# Nanobody substitutions at the surface of a phage connector protein

The target was a phage gp6-like head-tail connector family protein from Enterobacterales.

Target sequence: MSPTVEEVLLHCRIDDDAESTLISDYIEAAVDRAKNYLNRGLYEENIPEGDPDGLVIKGSIKLALLLAVGFWYENREAQQLPEGFFSLLSPYRFIPL

Starting nanobody, numbered sequentially along the chain: QVQLVESGGGSVQAGGSLRLSCAASGTVSSIRAMGWFRQAPGKEREGVAALRTRLGWLYYADSVKGRFTVSLDNAKNTVYLQMNSLKPEDTALYYCAAAKYVISSPLDPEKYDYWGQGTQVTVSA

This is the structural model for those sequences.
């Protein structure tokens, strides 16, 4: 399951929902960035027949997404992601030959 | 400020098809999910089908899987519900809704911020 605004608020210990638009933007950006790094599609439930190399968002992939959102929330001028994001995703990379 | 206008409702015999449309206007760039909900007389409003407009993920209630298809035309800011193999129990007032955040439970009506007026679908035996 993809992170939601509610999960990010809990993960980052944010007391109110005033920045839910920004957090939504970060969630969507994190999913896009993870897809680009993995070179694979990401889905919440079932992998569609047209994308057999896709992955379901859970476990380490979900944690990587939460780390990315939390990092951007705390470091709004940063253009890089923490090493943990890449370390969590690296085992799932699809490298075409 | 988002306005939603449903159309395409009507009467059809069981086994027939209908296509609902929901045109969004106003600050449509703020929309992150759109969904179809329905309410039969004396029942609670329930989720039918939804999509996350930017992420592209689709959601269906178990009672409509394989029969209904939700889709989005970004150029027209319009979401569609193609309803095939209609049954009398599909008779309801159908609503379009939109959410401005990455919400949990895309089929939960309480998560949605904007609502249309509804369009009636009647399926006779």
């Amino acid at each position: 399951m993809s992170p939601t605004v509610e999960e990010v608020l809990l993960h980052c210990r944010i007391d109110d929902d005033a920045e839910s638009t920004l957090i939504s933007d970060y969630i969507e950006a994190a999913v896009d960035r993870a897809k680009n790094y993995l070179n694979r599609g990401l889905y919440e439930e079932n992998i569609p027949e047209g994308d057999p190399d896709g992955l379901v968002i859970k476990g380490s992939i979900k944690l990587a997404l939460l780390l990315a959102v939390g990092f951007w929330y705390e470091n709004r001028e940063a253009q890089q992601l923490p090493e943990g994001f890449f370390s969590l995703l690296s085992p799932y990379r699809f490298i075409p030959l | 400020q988002v306005q939603l206008v449903e159309s395409g409702g009507g009467s059809v015999q069981a086994g027939g098809s209908l296509r609902l449309s929901c045109a969004a206007s106003g600050t449509v760039s703020s929309i992150r999910a759109m969904g179809w909900f329905r309410q039969a007389p004396g029942k609670e409003r329930e989720g039918v089908a939804a999509l996350r407009t930017r992420l592209g993920w689709l959601y269906y209630a178990d009672s409509v899987k394989g029969r209904f298809t939700v889709s989005l035309d970004n150029a027209k800011n319009t979401v569609y519900l193609q309803m095939n193999s209609l049954k009398p129990e599909d008779t309801a007032l159908y609503y379009c809704a939109a959410a401005k955040y990455v919400i949990s439970s895309p089929l939960d009506p309480e998560k949605y911020d904007y609502w249309g007026q509804g369009t009636q679908v009647t399926v006779s035996a």

All structures and changes in binding described here were computed; none was measured.

## 1. Arg52→Glu/Ser104→Asp

The Arg52→Glu/Ser104→Asp variant was predicted to bind far more weakly than the starting design, the first incumbent. Arg52, in CDR2, had formed a salt bridge with target Glu44, while Ser104, in CDR3, had rested against target Thr4. The variant found no reliable binding mode, possibly because its new carboxylates were repelled by an already acidic surface.

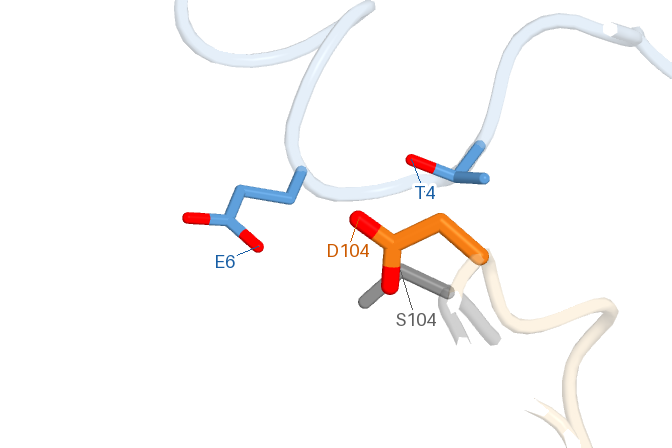
Ser104→Asp superimposed on the incumbent's pose near target Thr4 and Glu6, with the old side chain gray, the new one orange and target residues blue. In every panel, a dashed line is a polar contact in that particular model; the text follows the consensus of the predictions, so the two can differ.

## 2. Ile103→Leu/Ser104→Gln

With Ile103→Leu/Ser104→Gln in the sequence, predicted affinity was much lower. These CDR3 neighbours had both met target Thr4, although Ile103 only grazed it. The variant could not be placed with confidence, and such modest original contacts did little to explain so large a loss.

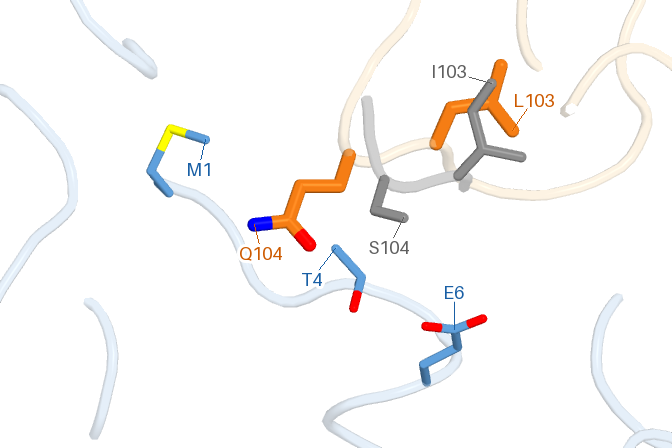
Ile103→Leu/Ser104→Gln beside target Met1, Thr4 and Glu6.

## 3. Leu55→Tyr/Ser104→Met

The computed effect of Leu55→Tyr/Ser104→Met on binding was strongly negative. Leu55, in CDR2, had lain against Glu28 and Val31 on a target helix. Both replacements were larger than the originals, but without a dependable complex, crowding at either site remained conjecture.

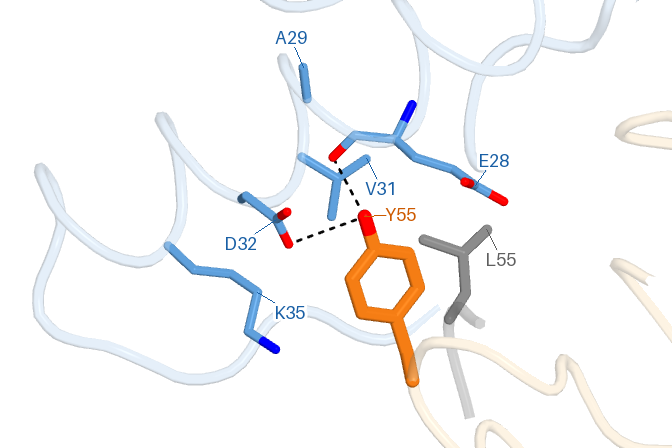
Leu55→Tyr near target Glu28, Val31, Asp32 and Lys35.

## 4. Arg32→Tyr/Trp57→Ala

Modelling judged Arg32→Tyr/Trp57→Ala highly detrimental. Arg32, in CDR1, had touched target Ser24 and formed salt bridges with Asp25 and Glu28. Trp57, in CDR2, had covered target Ser2, Val31, Leu42, Tyr43, Glu44 and Ile57, and hydrogen-bonded to the Leu42 backbone. No convincing complex remained, plausibly because alanine's methyl group could not cover that broad patch.

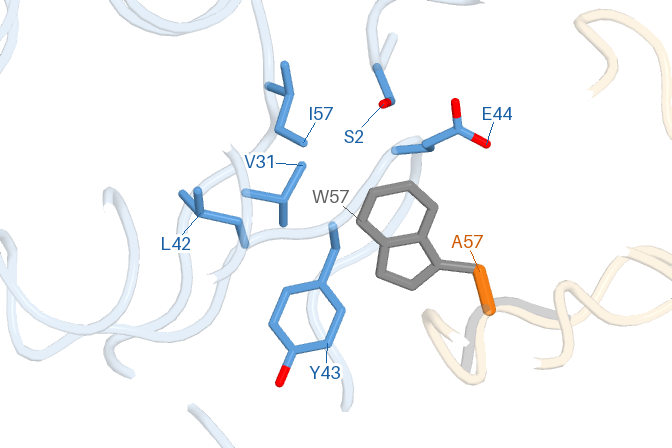
Trp57→Ala superimposed on the incumbent's pose among target Ser2, Val31, Leu42, Tyr43, Glu44 and Ile57.

## 5. Arg54→Tyr/Tyr59→Ile

Once Arg54→Tyr/Tyr59→Ile was introduced, expected affinity fell sharply. In CDR2, Arg54 had paired with target Asp25 and Glu28, while Tyr59 had lain against target Glu44 and hydrogen-bonded to it. Tyrosine lacks arginine's charge and isoleucine has no hydroxyl, so either change could have contributed to the loss of a well-defined pose.

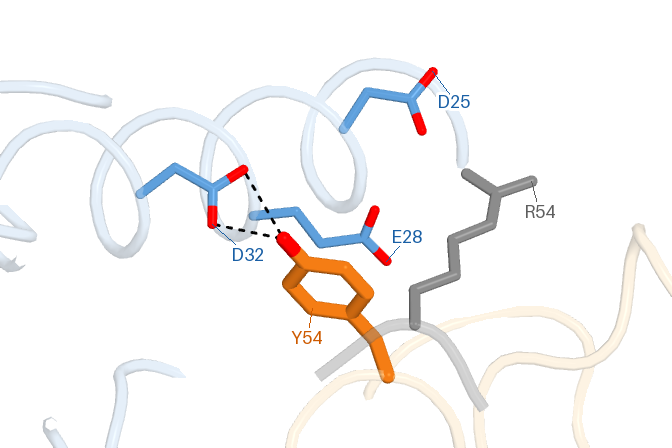
Arg54→Tyr beside target Asp25, Glu28 and Asp32.

## 6. Arg52→Tyr/Trp57→Lys

Arg52→Tyr/Trp57→Lys had a large negative effect on predicted binding, and the nanobody's placement became uncertain. The pair removed the charge that had engaged target Glu44 and replaced a flat ring with a flexible, charged chain. Lysine was probably a poor match for target Val31 and Ile57, despite the acidic residues nearby.

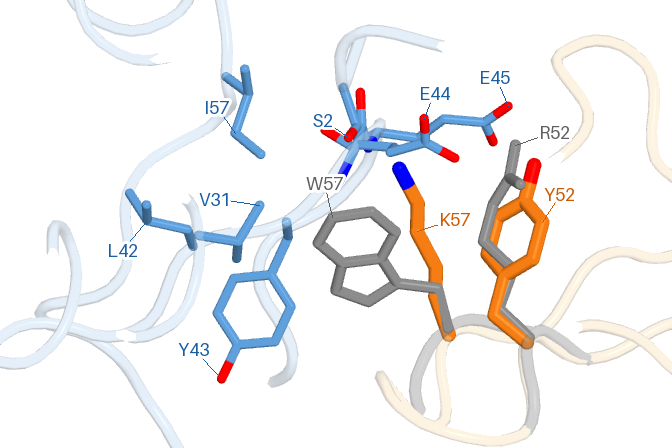
Arg52→Tyr/Trp57→Lys superimposed on the incumbent's pose near target Val31, Tyr43, Glu44 and Ile57.

## 7. Arg32→Ser/Tyr59→Arg

The Arg32→Ser/Tyr59→Arg variant was computed to be much the weaker binder and had no settled orientation. Serine offered little to cover the target helix around Ser24. Arginine at binder position 59 could in principle have paired with target Glu44, but it gave up the ring that had rested there.

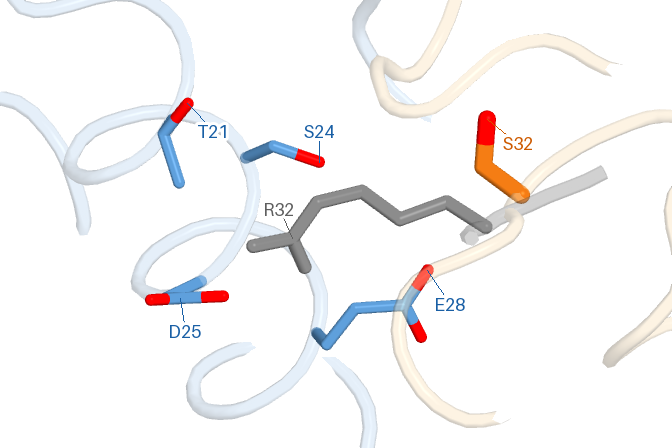
Arg32→Ser facing target Thr21, Ser24, Asp25 and Glu28.

## 8. Leu55→Asn/Trp57→Val

With Leu55→Asn/Trp57→Val, modelled affinity dropped steeply, and no credible complex emerged. Both original side chains had contacted target Val31. Valine kept binder position 57 hydrophobic, but was probably too short to span the patch beneath the tryptophan; asparagine's contribution could not be separated.

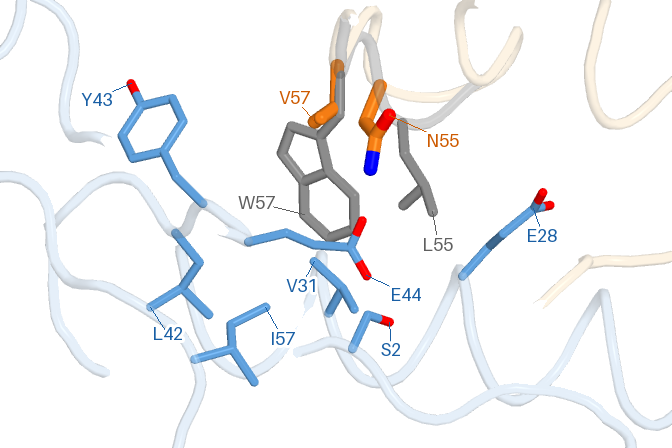
Leu55→Asn/Trp57→Val superimposed on the incumbent's pose near target Glu28, Val31, Tyr43 and Ile57.

## 9. Trp57→Tyr/Ser104→Gln

The predicted effect of Trp57→Tyr/Ser104→Gln was severely negative, again without a trustworthy pose. Tyrosine preserved an aromatic ring for the patch around target Val31, although it added a hydroxyl. Because Ser104→Gln had also accompanied the loss in trial 2, this result said little about tyrosine itself.

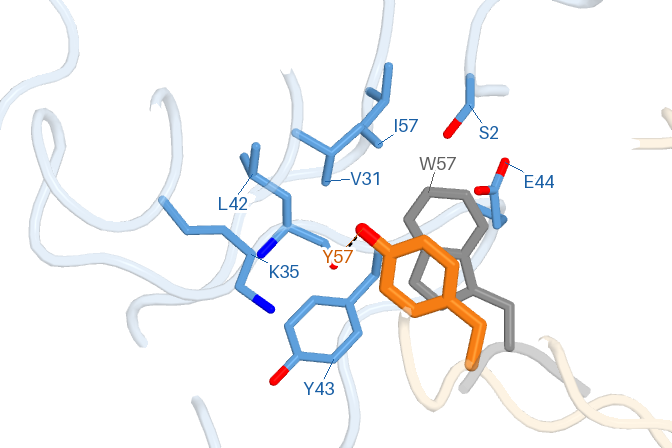
Trp57→Tyr among target Ser2, Val31, Leu42, Tyr43, Glu44 and Ile57.

## 10. Tyr101→Leu/Val102→Thr

Tyr101→Leu/Val102→Thr was predicted to be very detrimental. In CDR3, Tyr101 had contacted target Ser20 and Thr21. Val102 had nestled against target Ser24, Ile27 and Glu28, with its backbone hydrogen-bonded to Ser24 and to the backbone of Val5. The variant had no secure placement, perhaps because threonine, although shaped like valine, brought a hydroxyl to a partly nonpolar site.

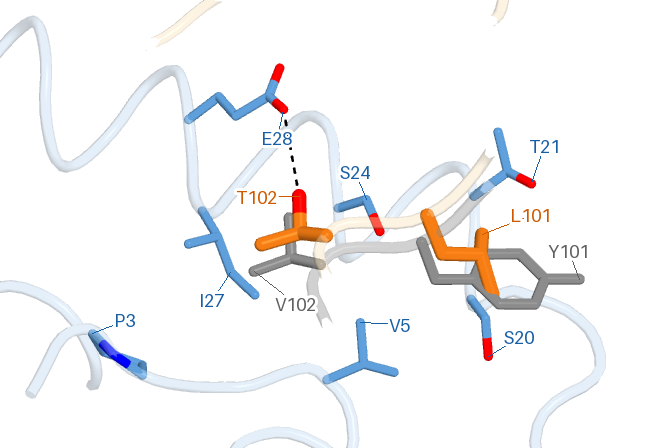
Tyr101→Leu/Val102→Thr near target Val5, Ser20, Thr21, Ser24, Ile27 and Glu28.

## 11. Arg52→Asn/Tyr59→Leu

Once Arg52→Asn/Tyr59→Leu was present, computed affinity was far lower. Both original residues had engaged target Glu44. Asparagine is short and neutral, and leucine's side chain cannot hydrogen-bond, so the absence of a reliable complex was consistent with that carboxylate losing both partners.

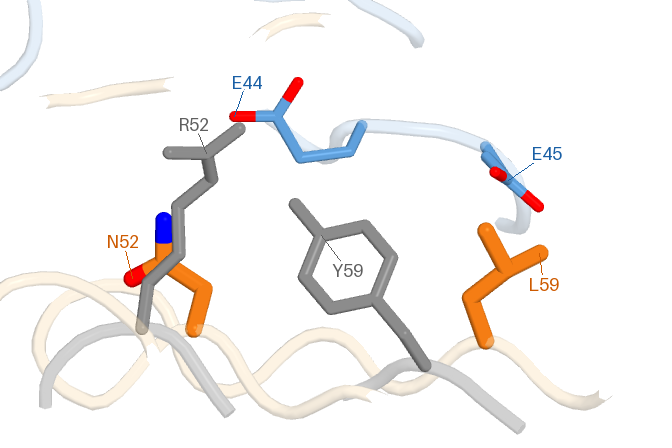
Arg52→Asn/Tyr59→Leu beside target Glu44 and Glu45.

## 12. Arg32→His/Ser104→Gly

The effect of Arg32→His/Ser104→Gly on modelled binding was markedly negative, leaving the complex poorly defined. Histidine offered a small, polar ring to the target helix bearing Asp25 and Glu28. Glycine removed the side chain that had touched target Thr4 and may have loosened CDR3, but neither explanation was tested separately.

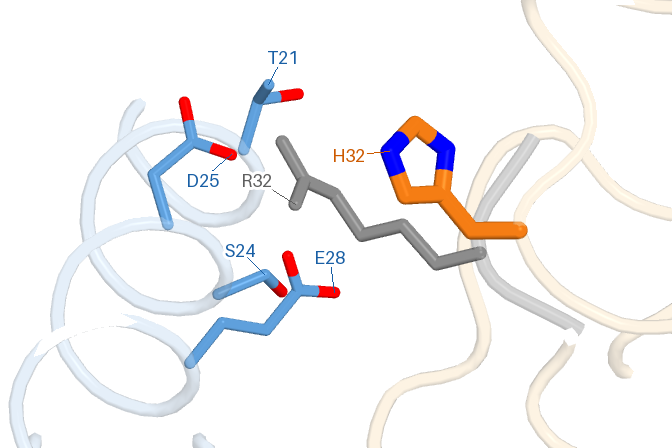
Arg32→His facing target Thr21, Ser24, Asp25 and Glu28.

## 13. Tyr59→Asp/Ser104→Gly

Modelling rated Tyr59→Asp/Ser104→Gly far below the incumbent and gave it no dependable orientation. Aspartate replaced a hydrogen-bond donor to target Glu44 with a like charge, which probably caused repulsion. The glycine again removed the side chain facing target Thr4, so the starting design remained the incumbent.

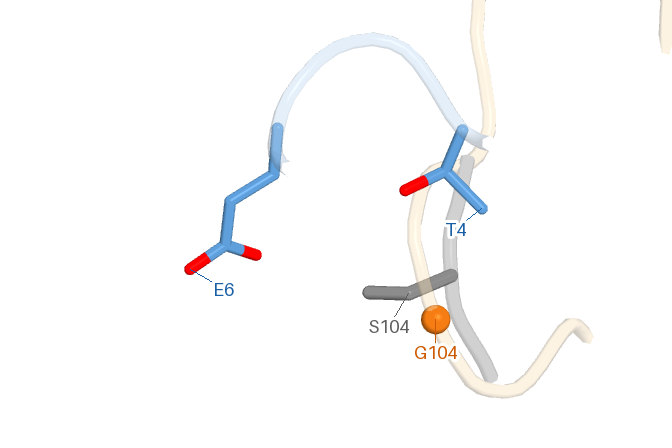
Ser104→Gly superimposed on the incumbent's pose near target Thr4 and Glu6.

## 14. Arg32→Phe/Leu55→Phe

With Arg32→Phe/Leu55→Phe in the sequence, predicted affinity was higher, and the variant became the incumbent. Phe32 gave up the arginine's salt bridges but lay against target Ser24 and Glu28, while Phe55 kept the leucine's contacts with target Glu28 and Val31. Elsewhere, binder Arg52 gained a salt bridge to Glu28, Arg54 switched from target Asp25 to Asp32, and Val102 lost contact with Glu28.

The salt bridges from CDR1 were therefore dispensable in this model. A plausible reading was that a ring could cover the helix while the CDR2 arginines satisfied its charges, although neither phenylalanine could be credited alone.

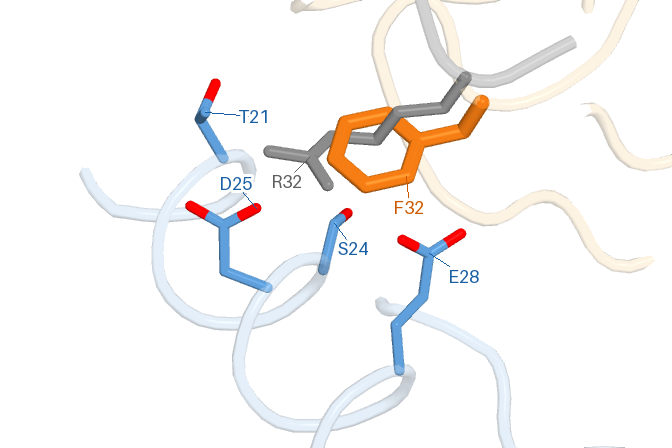
Arg32→Phe facing target Thr21, Ser24, Asp25 and Glu28.

## 15. Arg52→Pro/Ser104→Asp

The computed effect of Arg52→Pro/Ser104→Asp on the new incumbent was strongly negative, and no convincing pose survived. Proline removed the charge now paired with target Glu28 and may have distorted CDR2. As in trial 1, aspartate introduced a negative charge near target Thr4 and the acidic Glu6.

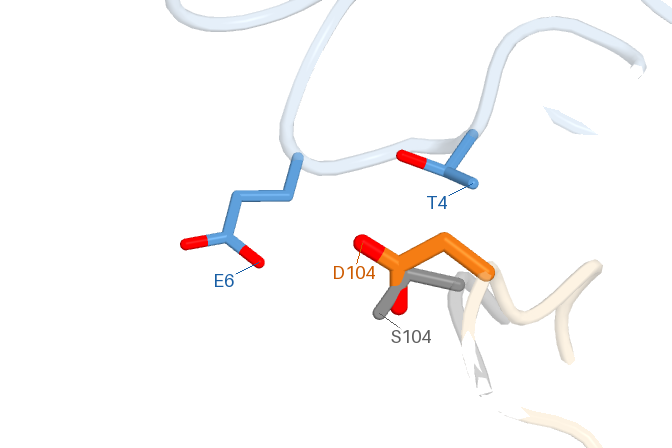
Ser104→Asp superimposed on the incumbent's pose near target Thr4 and Glu6.

## 16. Tyr101→Phe/Ser104→Arg

The Tyr101→Phe/Ser104→Arg variant was predicted to bind much less well and could not be positioned reliably. Phenylalanine removed only a hydroxyl from the ring beside target Ser20 and Thr21, whereas arginine greatly enlarged the residue against target Thr4. Together with the earlier trials, this suggested that position 104 required serine's particular size and polarity more than any charge.

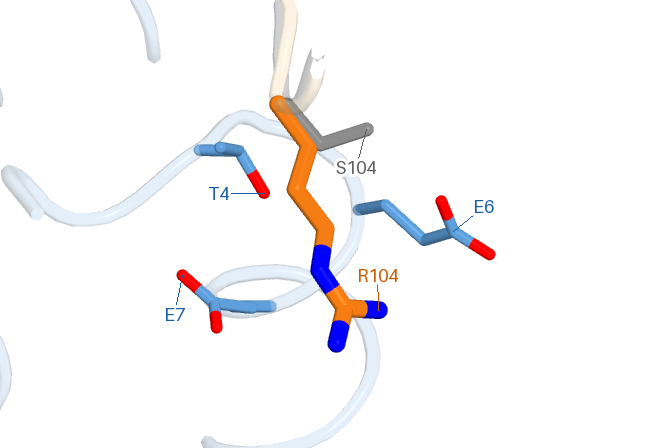
Ser104→Arg superimposed on the incumbent's pose near target Thr4, Glu6 and Glu7.

## 17. Phe55→Ser/Ser105→Gly

Once Phe55→Ser/Ser105→Gly was introduced, expected affinity rose, and both substitutions were carried forward. Ser55 only brushed target Glu28, abandoning the contact with Val31, and CDR3 position 105 had no persistent target contact before or after. Binder Phe32 now reached target Asp25, Val102 regained Glu28, and Arg54 exchanged its salt bridges with target Glu28 and Asp32 for one with Asp25.

The substituted residues' own contacts did not explain the gain. A smaller side chain at 55 or a more flexible CDR3 may have let neighbouring residues settle, and a large hydrophobic group at 55 was evidently unnecessary.

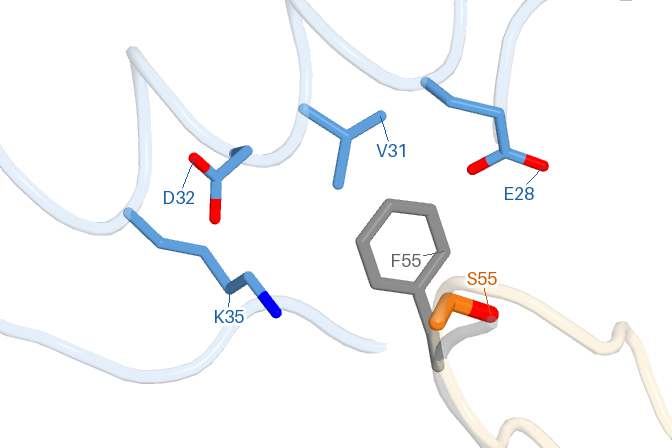
Phe55→Ser near target Glu28, Val31, Asp32 and Lys35.

## 18. Ser55→Tyr/Tyr59→Arg

Ser55→Tyr/Tyr59→Arg had a large negative effect on predicted binding and left no well-supported complex. Tyrosine restored bulk beside target Glu28, but phenylalanine had been accommodated there, so size alone was an unlikely cause. As in trial 7, arginine replaced the ring and hydroxyl that had engaged target Glu44, perhaps the more costly change.

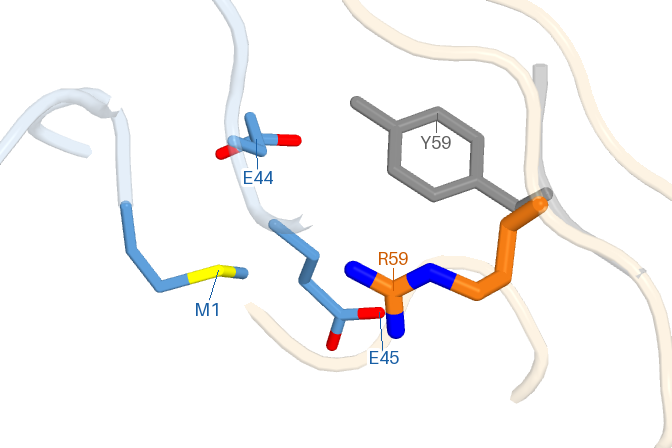
Tyr59→Arg superimposed on the incumbent's pose near target Met1, Glu44 and Glu45.

## 19. Trp57→Phe/Tyr101→Ile

Modelling judged Trp57→Phe/Tyr101→Ile beneficial, and the variant replaced the incumbent. Phe57 retained contact with target Ser2, Val31, Tyr43, Glu44 and Ile57, losing the contact and hydrogen bond with Leu42. Ile101 kept target Ser20 and exchanged Thr21 for the nonpolar Val5, while binder Ser55 gained a backbone hydrogen bond to target Glu28.

A nonpolar ring thus appeared sufficient at binder position 57, and isoleucine may have suited Val5 better than tyrosine did. The two contributions were not separated.

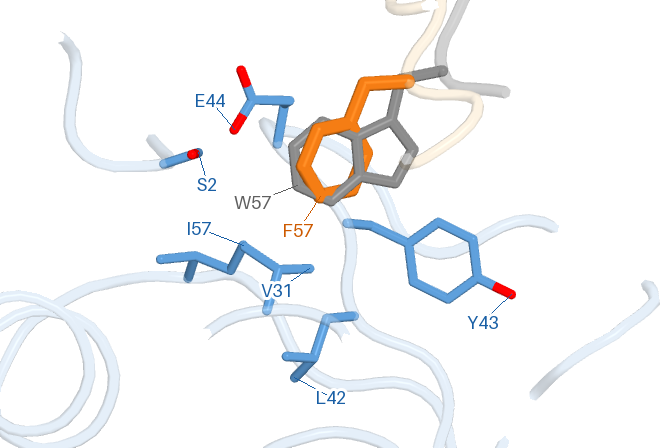
Trp57→Phe among target Ser2, Val31, Leu42, Tyr43, Glu44 and Ile57.

## The resulting design and the target's preferences

The best design came from trial 19 and differed from the start by Arg32→Phe/Leu55→Ser/Trp57→Phe/Tyr101→Ile/Ser105→Gly. It was predicted to bind far better than the starting nanobody, with a confidently modelled interface.

Final sequence: QVQLVESGGGSVQAGGSLRLSCAASGTVSSIFAMGWFRQAPGKEREGVAALRTRSGFLYYADSVKGRFTVSLDNAKNTVYLQMNSLKPEDTALYYCAAAKIVISGPLDPEKYDYWGQGTQVTVSA

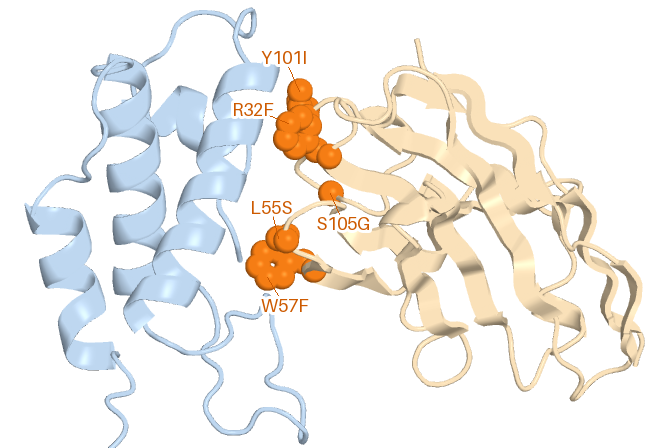
The final complex, with the target pale blue, the nanobody pale orange and side chains differing from the start shown as orange spheres.

Because every trial paired two substitutions, the preferences at individual positions remained inferences. Along the target helix containing Ser20 to Val31, the predictions favored nonpolar cover flanked by positive charge. Binder Phe32 lay across target Thr21, Ser24, Asp25 and Glu28, while Arg52 paired with Glu28 and Arg54 with Asp25. Position 55 accommodated leucine, phenylalanine or serine, and serine with Gly105 fared best.

At the patch formed by target Ser2, Val31, Tyr43, Glu44 and Ile57, the predictions favored a nonpolar aromatic residue at binder position 57, with Tyr59 supplying a ring and a hydrogen bond to Glu44. In CDR3, they favored branched hydrophobic residues, with Ile101 against target Val5 and Val102 against target Ile27, the latter also anchored through its backbone. The small, polar Ser104 contacted target Thr4 and, in the final model, hydrogen-bonded to Glu6, which also formed a salt bridge with binder Lys111.

The predictions argued against adding acidic side chains opposite this acidic surface, placing small or charged residues at binder position 57, or making position 102 polar. Added positive charge was no general remedy either. Above all, they favored keeping Arg52, Tyr59 and Ser104, since each was replaced in several ways and every such variant was computed to bind far more weakly.